# Mutating a minibinder against a polymerase nucleotidyl transferase domain

The target is a polymerase nucleotidyl transferase domain-containing protein from Actinomycetota.

Target sequence: MDWEAWLRTAAKRPSDHETEKRDRAEREIRDALSEYEPLRGRPYRVYAKGSYVNNTNVRLNFDVDIAVEYEGYFYSDLSFDLKGQDKSVVGVVDSDDPYERDDFKADIRRALENAFGKPSITEGDIAYRVRENKTTLPADVVPSWEYRRYDRIVNGVPVFHIGSRVYPKSGGFKNNFPAIQLRNGRAKTQATSRRYKRMVRALKKLQMKLVNDRVLEKELPSYLVECIVYNVPNQYFNHSTYLADMRAVLAYIFNETLPAGNWNDWHEVHELTYLFRGGGAWSREDVHNLASETWDYIGFD

Starting binder: RYRFDLDKERNYIEDLFDFFQDLRDGDGSGFDNLDPEDVYYLFDVFRYYFERHYDYFYERFGFGPSDLDRLDRFLYD

Modelled complex:
């Protein structure tokens, strides 16, 4: 097999068709919410989001995830570098907004039901699934809330990391940083002459090929693939061929995911959360195996 | 749960505006000890305030979306 040609194809961006589907789904969801009178004038944003939903280890059944984020109040966290400090040092004020989380979820569901029909809407743990029909694409609509992680005060200004919080039906909450994830991914793409995202796409396609050929039992989540490639230093993306870049990337991932490697210091793409330290569902061993099996499958020595 | 209070956060907005104006003008005298990463996090906070208080930025500073785009390019180029 000509692996260089294969990798160059696998590394290609999503098609214009896929991009258009995401844009249309976002527009249709925004329109559905704007036409629902109880949501008129309420401070929310609608935006497409990618693999940060996968941070909860929920496998996406659709190509498109749409966040609907309430911004009338925010949740905050001072429990990191500002632990033990009073909230007055960051100037936050308690909200007296009577609009509760369950009110927002219910209004989102009703807006979607009004626009797409009740049978088209299925409630999952973190999302309302809008099924495919003649006028809409399948989408997961995720009720979300603004989240501020306050880590420091710089020249008298409280510095917070802007994030998004979801409250699953199963309980608890999950925080994510979609804006920082996008920024850091963009920065690494620029710093690697666009090779970072190309290698992410290529590795995602390789694991699909390995699963289809029954070399792997299942795919790792797309977000996890983005994170493990993100942790590969920029210098490993500097070769003249995609094949040489993939070889270097796989070797680094294999070596650093050995028990004695640096995998425990790896971060998610936004760099605010350790990838493997949270007692999460992601397995260092599964990542190591992906690197090993992909190496052998391509025929690297 | 918390809400934005312009009276409490106005000084932060003005300090951030002054900071990025000084930085763009090449006045780095107050920034010698800042981690470069902190500058990007301060810009995230600045963008957050701009997005939520567009009229305030326009009326107070004459600052609009094209100005934010120029600052973004300055910081990341």
């Amino acid at each position: 097999m000509d692996w260089e040609a294969w990798l160059r194809t696998a590394a290609k961006r999503p098609s214009d068709h896929e991009t258009e589907k995401r844009d249309r789904a976002e527009r249709e969801i925004r329109d559905a919410l704007s036409e629902y009178e109880p949501l008129r004038g309420r401070p929310y944003r609608v935006y497409a989001k990618g693999s940060y939903v996968n941070n909860t280890n929920v496998r996406l059944n659709f190509d498109v995830d749409i966040a609907v984020e309430y911004e009338g109040y925010f949740y905050s966290d001072l429990s990191f570098d500002l632990k033990g400090q009073d909230k007055s040092v960051v100037g936050v004020v308690d909200s007296d907004d009577p609009y509760e989380r369950d009110d927002f979820k219910a209004d989102i569901r009703r807006a979607l039901e009004n626009a797409f029909g009740k049978p088209s809407i299925t409630e999952g743990d973190i999302a309302y699934r809008v099924r495919e029909n003649k006028t809409t694409l399948p989408a997961d609509v995720v009720p979300s809330w603004e989240y501020r992680r306050y880590d420091r005060i710089v020249n008298g200004v409280p510095v917070f990391h802007i994030g998004s919080r979801v409250y699953p039906k199963s309980g608890g909450f999950k925080n994510n940083f979609p804006a920082i994830q996008l920024r850091n991914g963009r920065a690494k793409t620029q710093a690697t002459s666009r090779r970072y995202k190309r290698m992410v796409r290529a590795l995602k396609k390789l694991q699909m090929k390995l699963v289809n050929d029954r070399v792997l039992e299942k795919e790792l989540p797309s977000y996890l693939v983005e994170c493990i490639v993100y942790n590969v230093p920029n210098q490993y993306f500097n070769h003249s061929t995609y094949l040489a870049d993939m070889r270097a990337v796989l070797a680094y991932i294999f070596n650093e995911t050995l028990p004695a490697g640096n995998w425990n210091d790896w971060h998610e793409v936004h760099e605010l959360t350790y990838l493997f330290r949270g007692g999460g569902a992601w397995s260092r061993e599964d990542v190591h195996n992906l690197a090993s099996e992909t190496w052998d499958y391509i025929g690297f020595d | 749960r918390y809400r934005f209070d312009l009276d409490k956060e106005r000084n932060y907005i003005e300090d951030l505006f002054d900071f990025f104006q000084d930085l763009r003008d090449g006045d780095g005298s107050g920034f010698d000890n800042l981690d470069p990463e902190d500058v990007y996090y301060l810009f995230d906070v600045f963008r957050y305030y701009f997005e939520r208080h567009y009229d305030y930025f326009y009326e107070r500073f004459g600052f609009g979306p094209s100005d934010l785009d120029r600052l973004d390019r300055f910081l990341y180029d």

Every structure and outcome here is computed rather than measured, so effects on binding are presumably reasonable guesses.

## 1. Y2D

Y2D is superior to the starting binder by the score and becomes the parent sequence. Position 2 lies in the binder's short strand, whose backbone hydrogen-bonds to target Phe74. Tyrosine packs broadly here, while aspartate keeps the backbone bond, forms a salt bridge with target Lys87 and hydrogen-bonds to target Ser76. These polar pairings probably outweigh the lost bulk and the like charge of nearby target Asp94. Binder Phe4 also settles against target Phe74, Arg148 and Phe160.

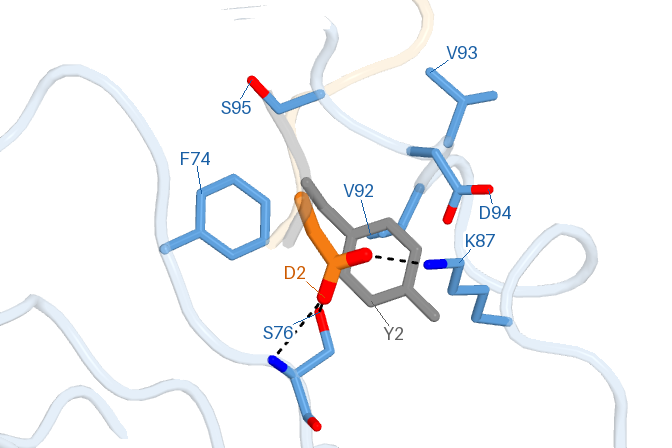
Y2D near target Phe74, Ser76 and Lys87, with the old side chain gray, the new one orange and target residues blue. Dashes in these pictures mark polar contacts in a single prediction; the text counts only contacts that most of the models share.

## 2. L16F

By the score, L16F is far inferior to the parent sequence. Leucine and phenylalanine both touch target Val157 from the binder's first helix, but binder Phe4 and Asp38 lose packing elsewhere. The larger ring may shift how the binder sits.

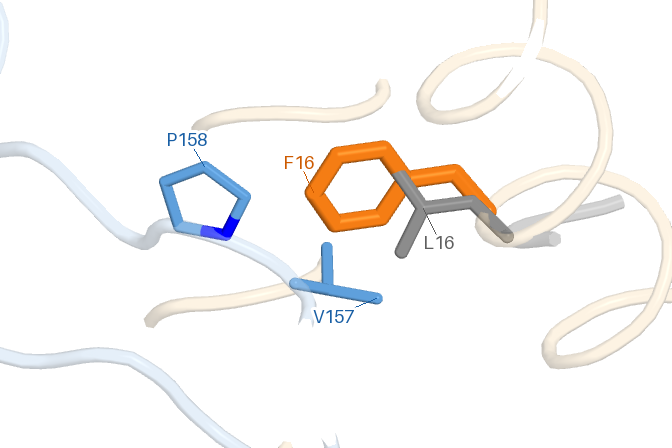
L16F beside target Val157 and Pro158.

## 3. R52H

R52H scores level with the parent sequence, which stays. In the binder's second helix, Arg52 forms salt bridges with target Glu71 and Glu146, whereas histidine makes no lasting contact. The bridges appear dispensable, perhaps because repulsion from target Arg45 offsets them.

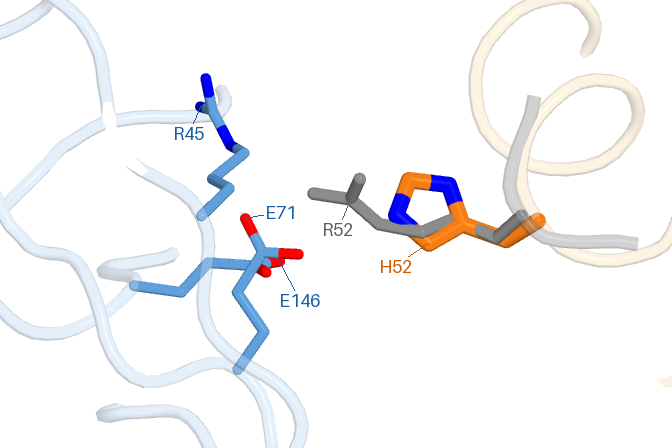
R52H with target Arg45, Glu71 and Glu146.

## 4. L42R

The L42R variant is far inferior by the score. Leu42, in the binder's second helix, rests on target Val154 and Val157. Arginine finds no stable partner, and binder Leu16 also leaves Val157. A charged group is probably a poor match for this nonpolar patch.

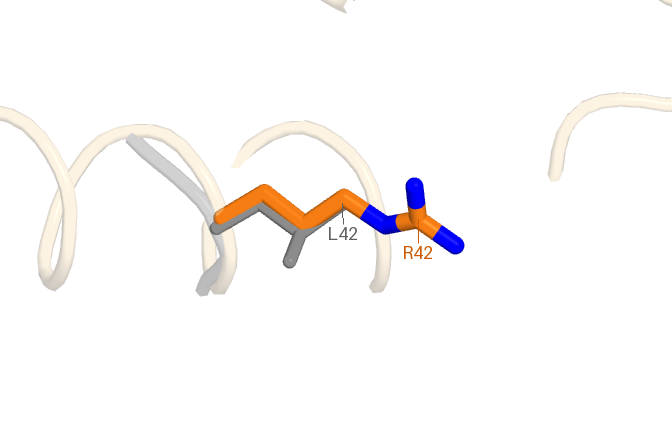
L42R with the old binder laid onto the new pose, and no target residue close enough to be drawn.

## 5. Y49N

Y49N also proves far inferior by the score. Tyr49, in the binder's second helix, only grazes target Phe160, and asparagine loses that touch, while contacts shift around binder Phe4 and Tyr12. So small a direct contact hardly explains the drop; the ring may support the binder's own fold.

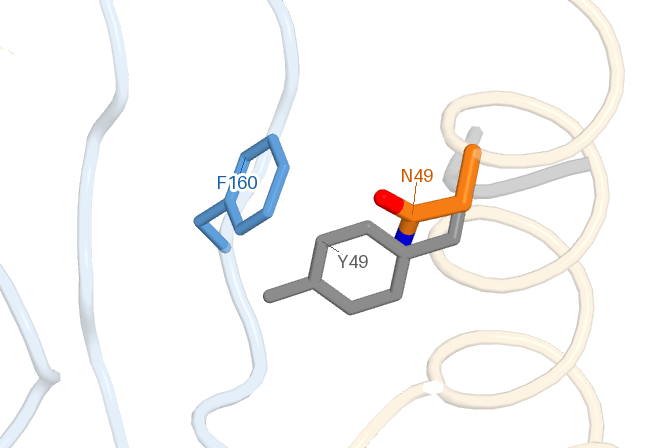
Y49N near target Phe160.

## 6. Y12A

With Y12A, the design is inferior to the parent sequence by the score. From the binder's first helix, Tyr12 spans target Val90, Gly91 and Pro158. Alanine reaches none of them, which suggests that a large side chain is needed to join these two stretches of the target.

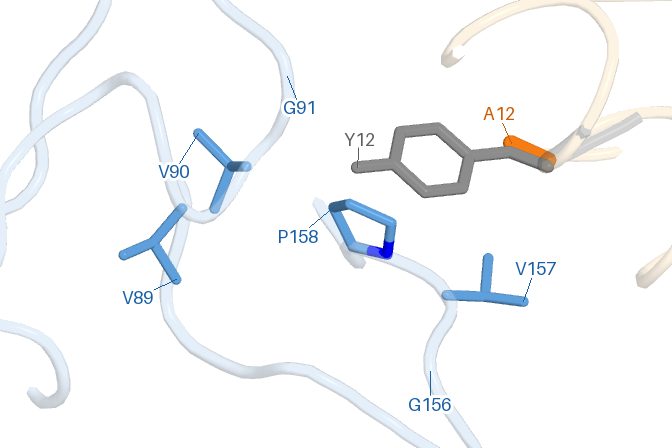
Y12A among target Val90, Gly91 and Pro158.

## 7. Y41L

Y41L leaves the score essentially unchanged and is not kept. In the binder's second helix, leucine retains tyrosine's packing on target Val159 and His161 but gives up target Arg152. An aromatic ring seems optional here.

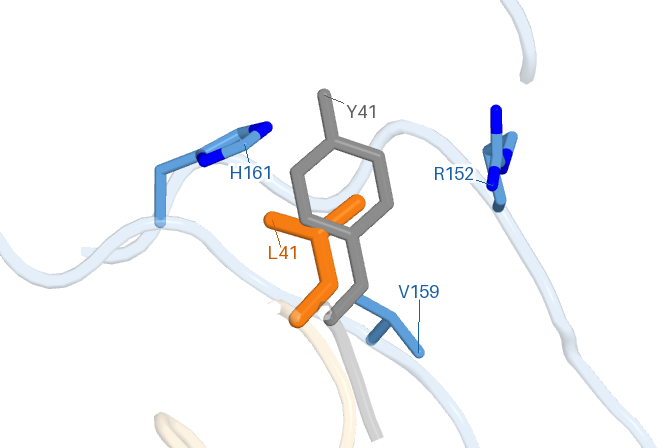
Y41L beside target Arg152, Val159 and His161.

## 8. D38N+Y48F

D38N+Y48F is comparable to the parent sequence by the score and is set aside. Both mutations lie in the binder's second helix. Asn38 replaces the salt bridge to target Arg152 with a hydrogen bond. Phe48, lacking a hydroxyl, loses hydrogen bonds to target Glu146 and Arg148 but still packs on target Arg148, Phe160 and Ile162. Unless the two effects cancel, neither the charge nor the hydroxyl is essential.

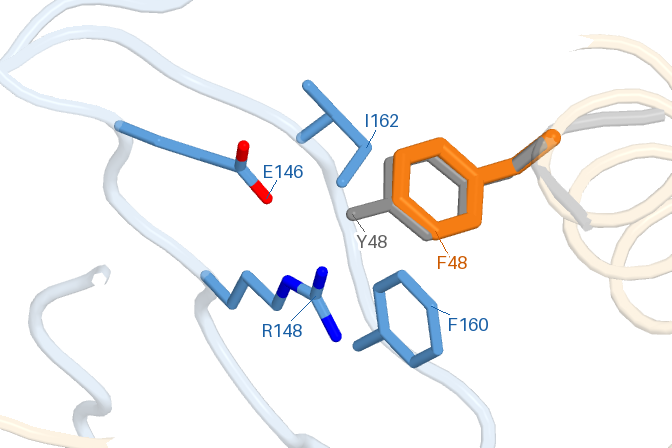
Y48F with target Glu146, Arg148, Phe160 and Ile162.

## 9. D2V+Y12A

The score places D2V+Y12A far inferior to the parent sequence. Binder Val2 keeps the backbone bond to target Phe74, but its side chain cannot bond to target Ser76 or Lys87, and binder Ala12 again loses its packing. The drop exceeds that of Y12A alone, suggesting that aspartate's polar contacts matter.

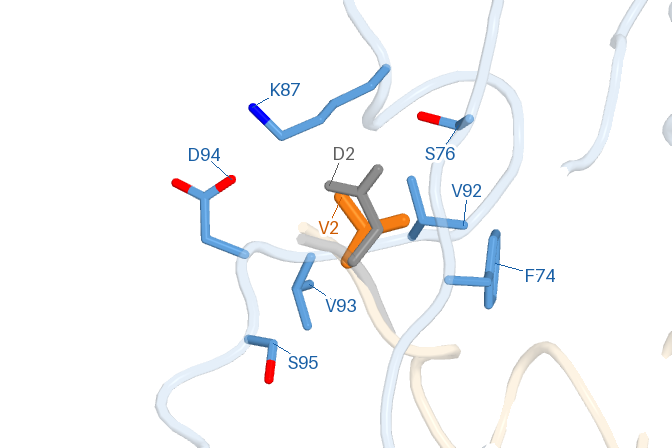
D2V near target Phe74, Ser76 and Lys87.

## 10. R1G+D2V

R1G+D2V comes out inferior by the score. At the binder's tip, Arg1 lies on target Tyr73 and Tyr75 and hydrogen-bonds to the backbone of target Asp97 and Tyr99. Glycine keeps only the backbone bond to target Ser95, while binder Val2 again forfeits aspartate's polar contacts. Either loss could be responsible.

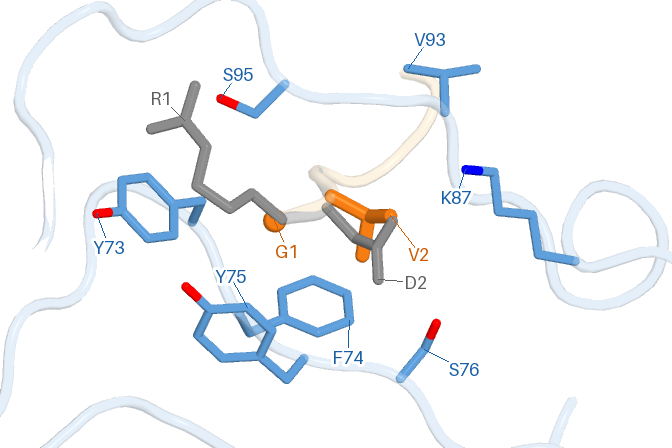
R1G+D2V with target Tyr73, Tyr75, Ser76, Lys87 and Ser95.

## 11. Y12A+D18N

Y12A+D18N is inferior by the score, much like Y12A alone. Position 18, in the binder's first helix, has no persistent target contact as either residue. Removing the binder's Tyr12 ring from target Val90, Gly91 and Pro158 is the likely cause.

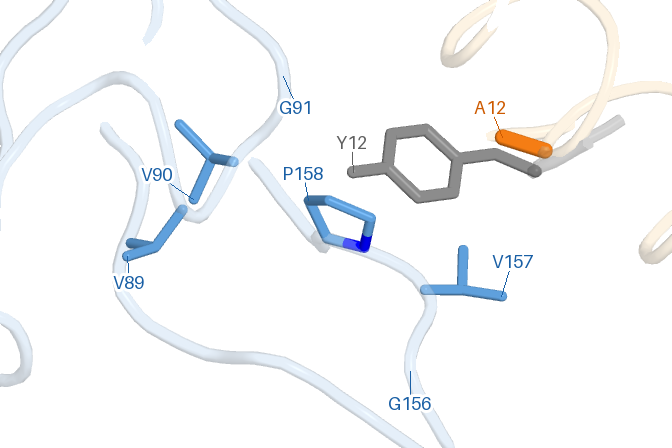
Y12A near target Val90, Gly91 and Pro158.

## 12. R3I+D15S

For R3I+D15S the score is about even, and the parent sequence stands. Ile3 preserves the binder strand's backbone bond to target Val93 and adds packing on target Tyr73. Ser15, in the first helix, only brushes target Val157, as aspartate does. Neither original charge appears important.

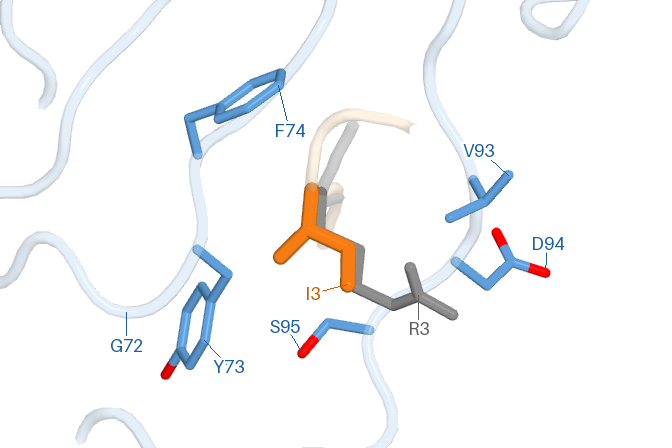
R3I beside target Tyr73, Val93 and Ser95.

## 13. R3A+F4M

R3A+F4M is superior by the score and becomes the parent sequence. In the binder's strand, Ala3 loses packing on target Val93 but keeps the backbone bond to it. Met4 stays on target Phe74 and reaches Gly91, giving up phenylalanine's contacts with target Arg148 and Phe160. Flexible methionine may let the strand seat better, although neither mutation is tested alone.

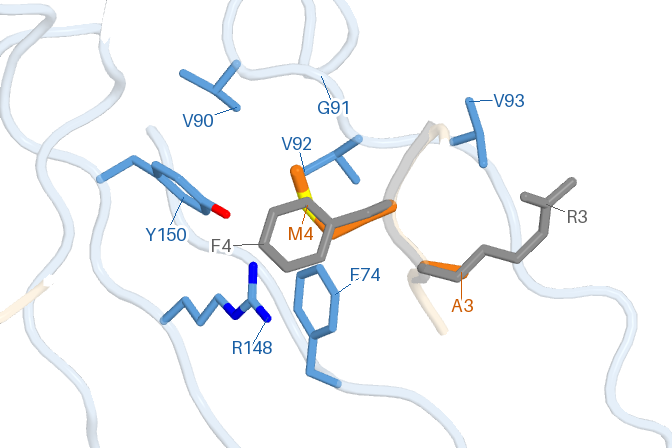
R3A+F4M among target Phe74, Gly91, Val93 and Arg148.

## 14. D15Y+Y41Q

Against this new parent sequence, D15Y+Y41Q is superior by the score and is kept. Where binder Asp15 scarcely meets target Val157, tyrosine packs on it and on target Asn155, with which it also forms a hydrogen bond. Binder Gln41 stays on target Val159, leaves His161, and trades packing on Arg152 for a hydrogen bond. Either or both could supply the gain.

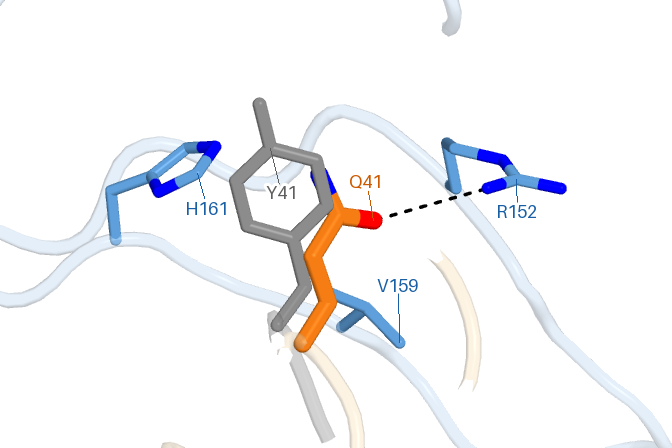
Y41Q beside target Arg152, Val159 and His161.

## The best design

The best design carries Y2D+R3A+F4M+D15Y+Y41Q. It is far superior to the start by the score, and its interface is predicted with confidence.

Final binder: RDAMDLDKERNYIEYLFDFFQDLRDGDGSGFDNLDPEDVYQLFDVFRYYFERHYDYFYERFGFGPSDLDRLDRFLYD

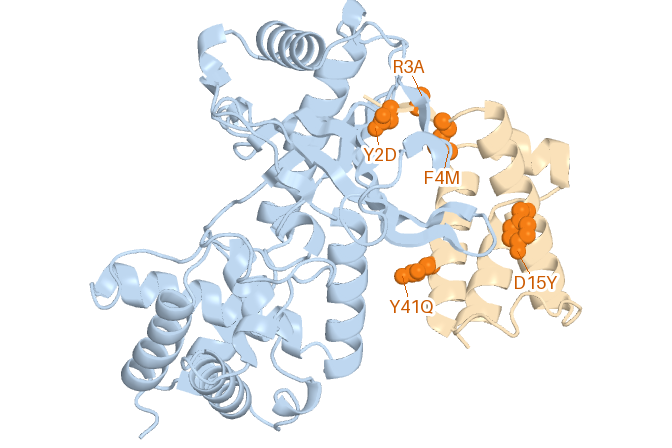
The final complex, with the target pale blue, the binder pale orange and side chains that differ from the start as orange spheres.

## What this target wants

The predictions favor a short binder strand whose backbone pairs with target Phe74, Val93 and Ser95. Aspartate at binder position 2, facing target Ser76 and Lys87, fares better than tyrosine or valine. Ala3 and Met4 are favored as a pair.

On the binder's helices, the predictions favor a large ring at 12 against target Val90 and Pro158, and leucines at 16 and 42 against target Val157, with Leu42 also covering Val154. Binder Tyr15 and Gln41 are favored together, hydrogen-bonding to target Asn155 and Arg152 respectively. An aromatic at binder position 48 covers target Phe160 and Ile162, while the salt bridges from binder positions 38 and 52 look negotiable.

The changes to avoid, as modelled, are phenylalanine at binder position 16, arginine at 42, and shrinking Tyr12 or Tyr49, even though the latter hardly meets the target.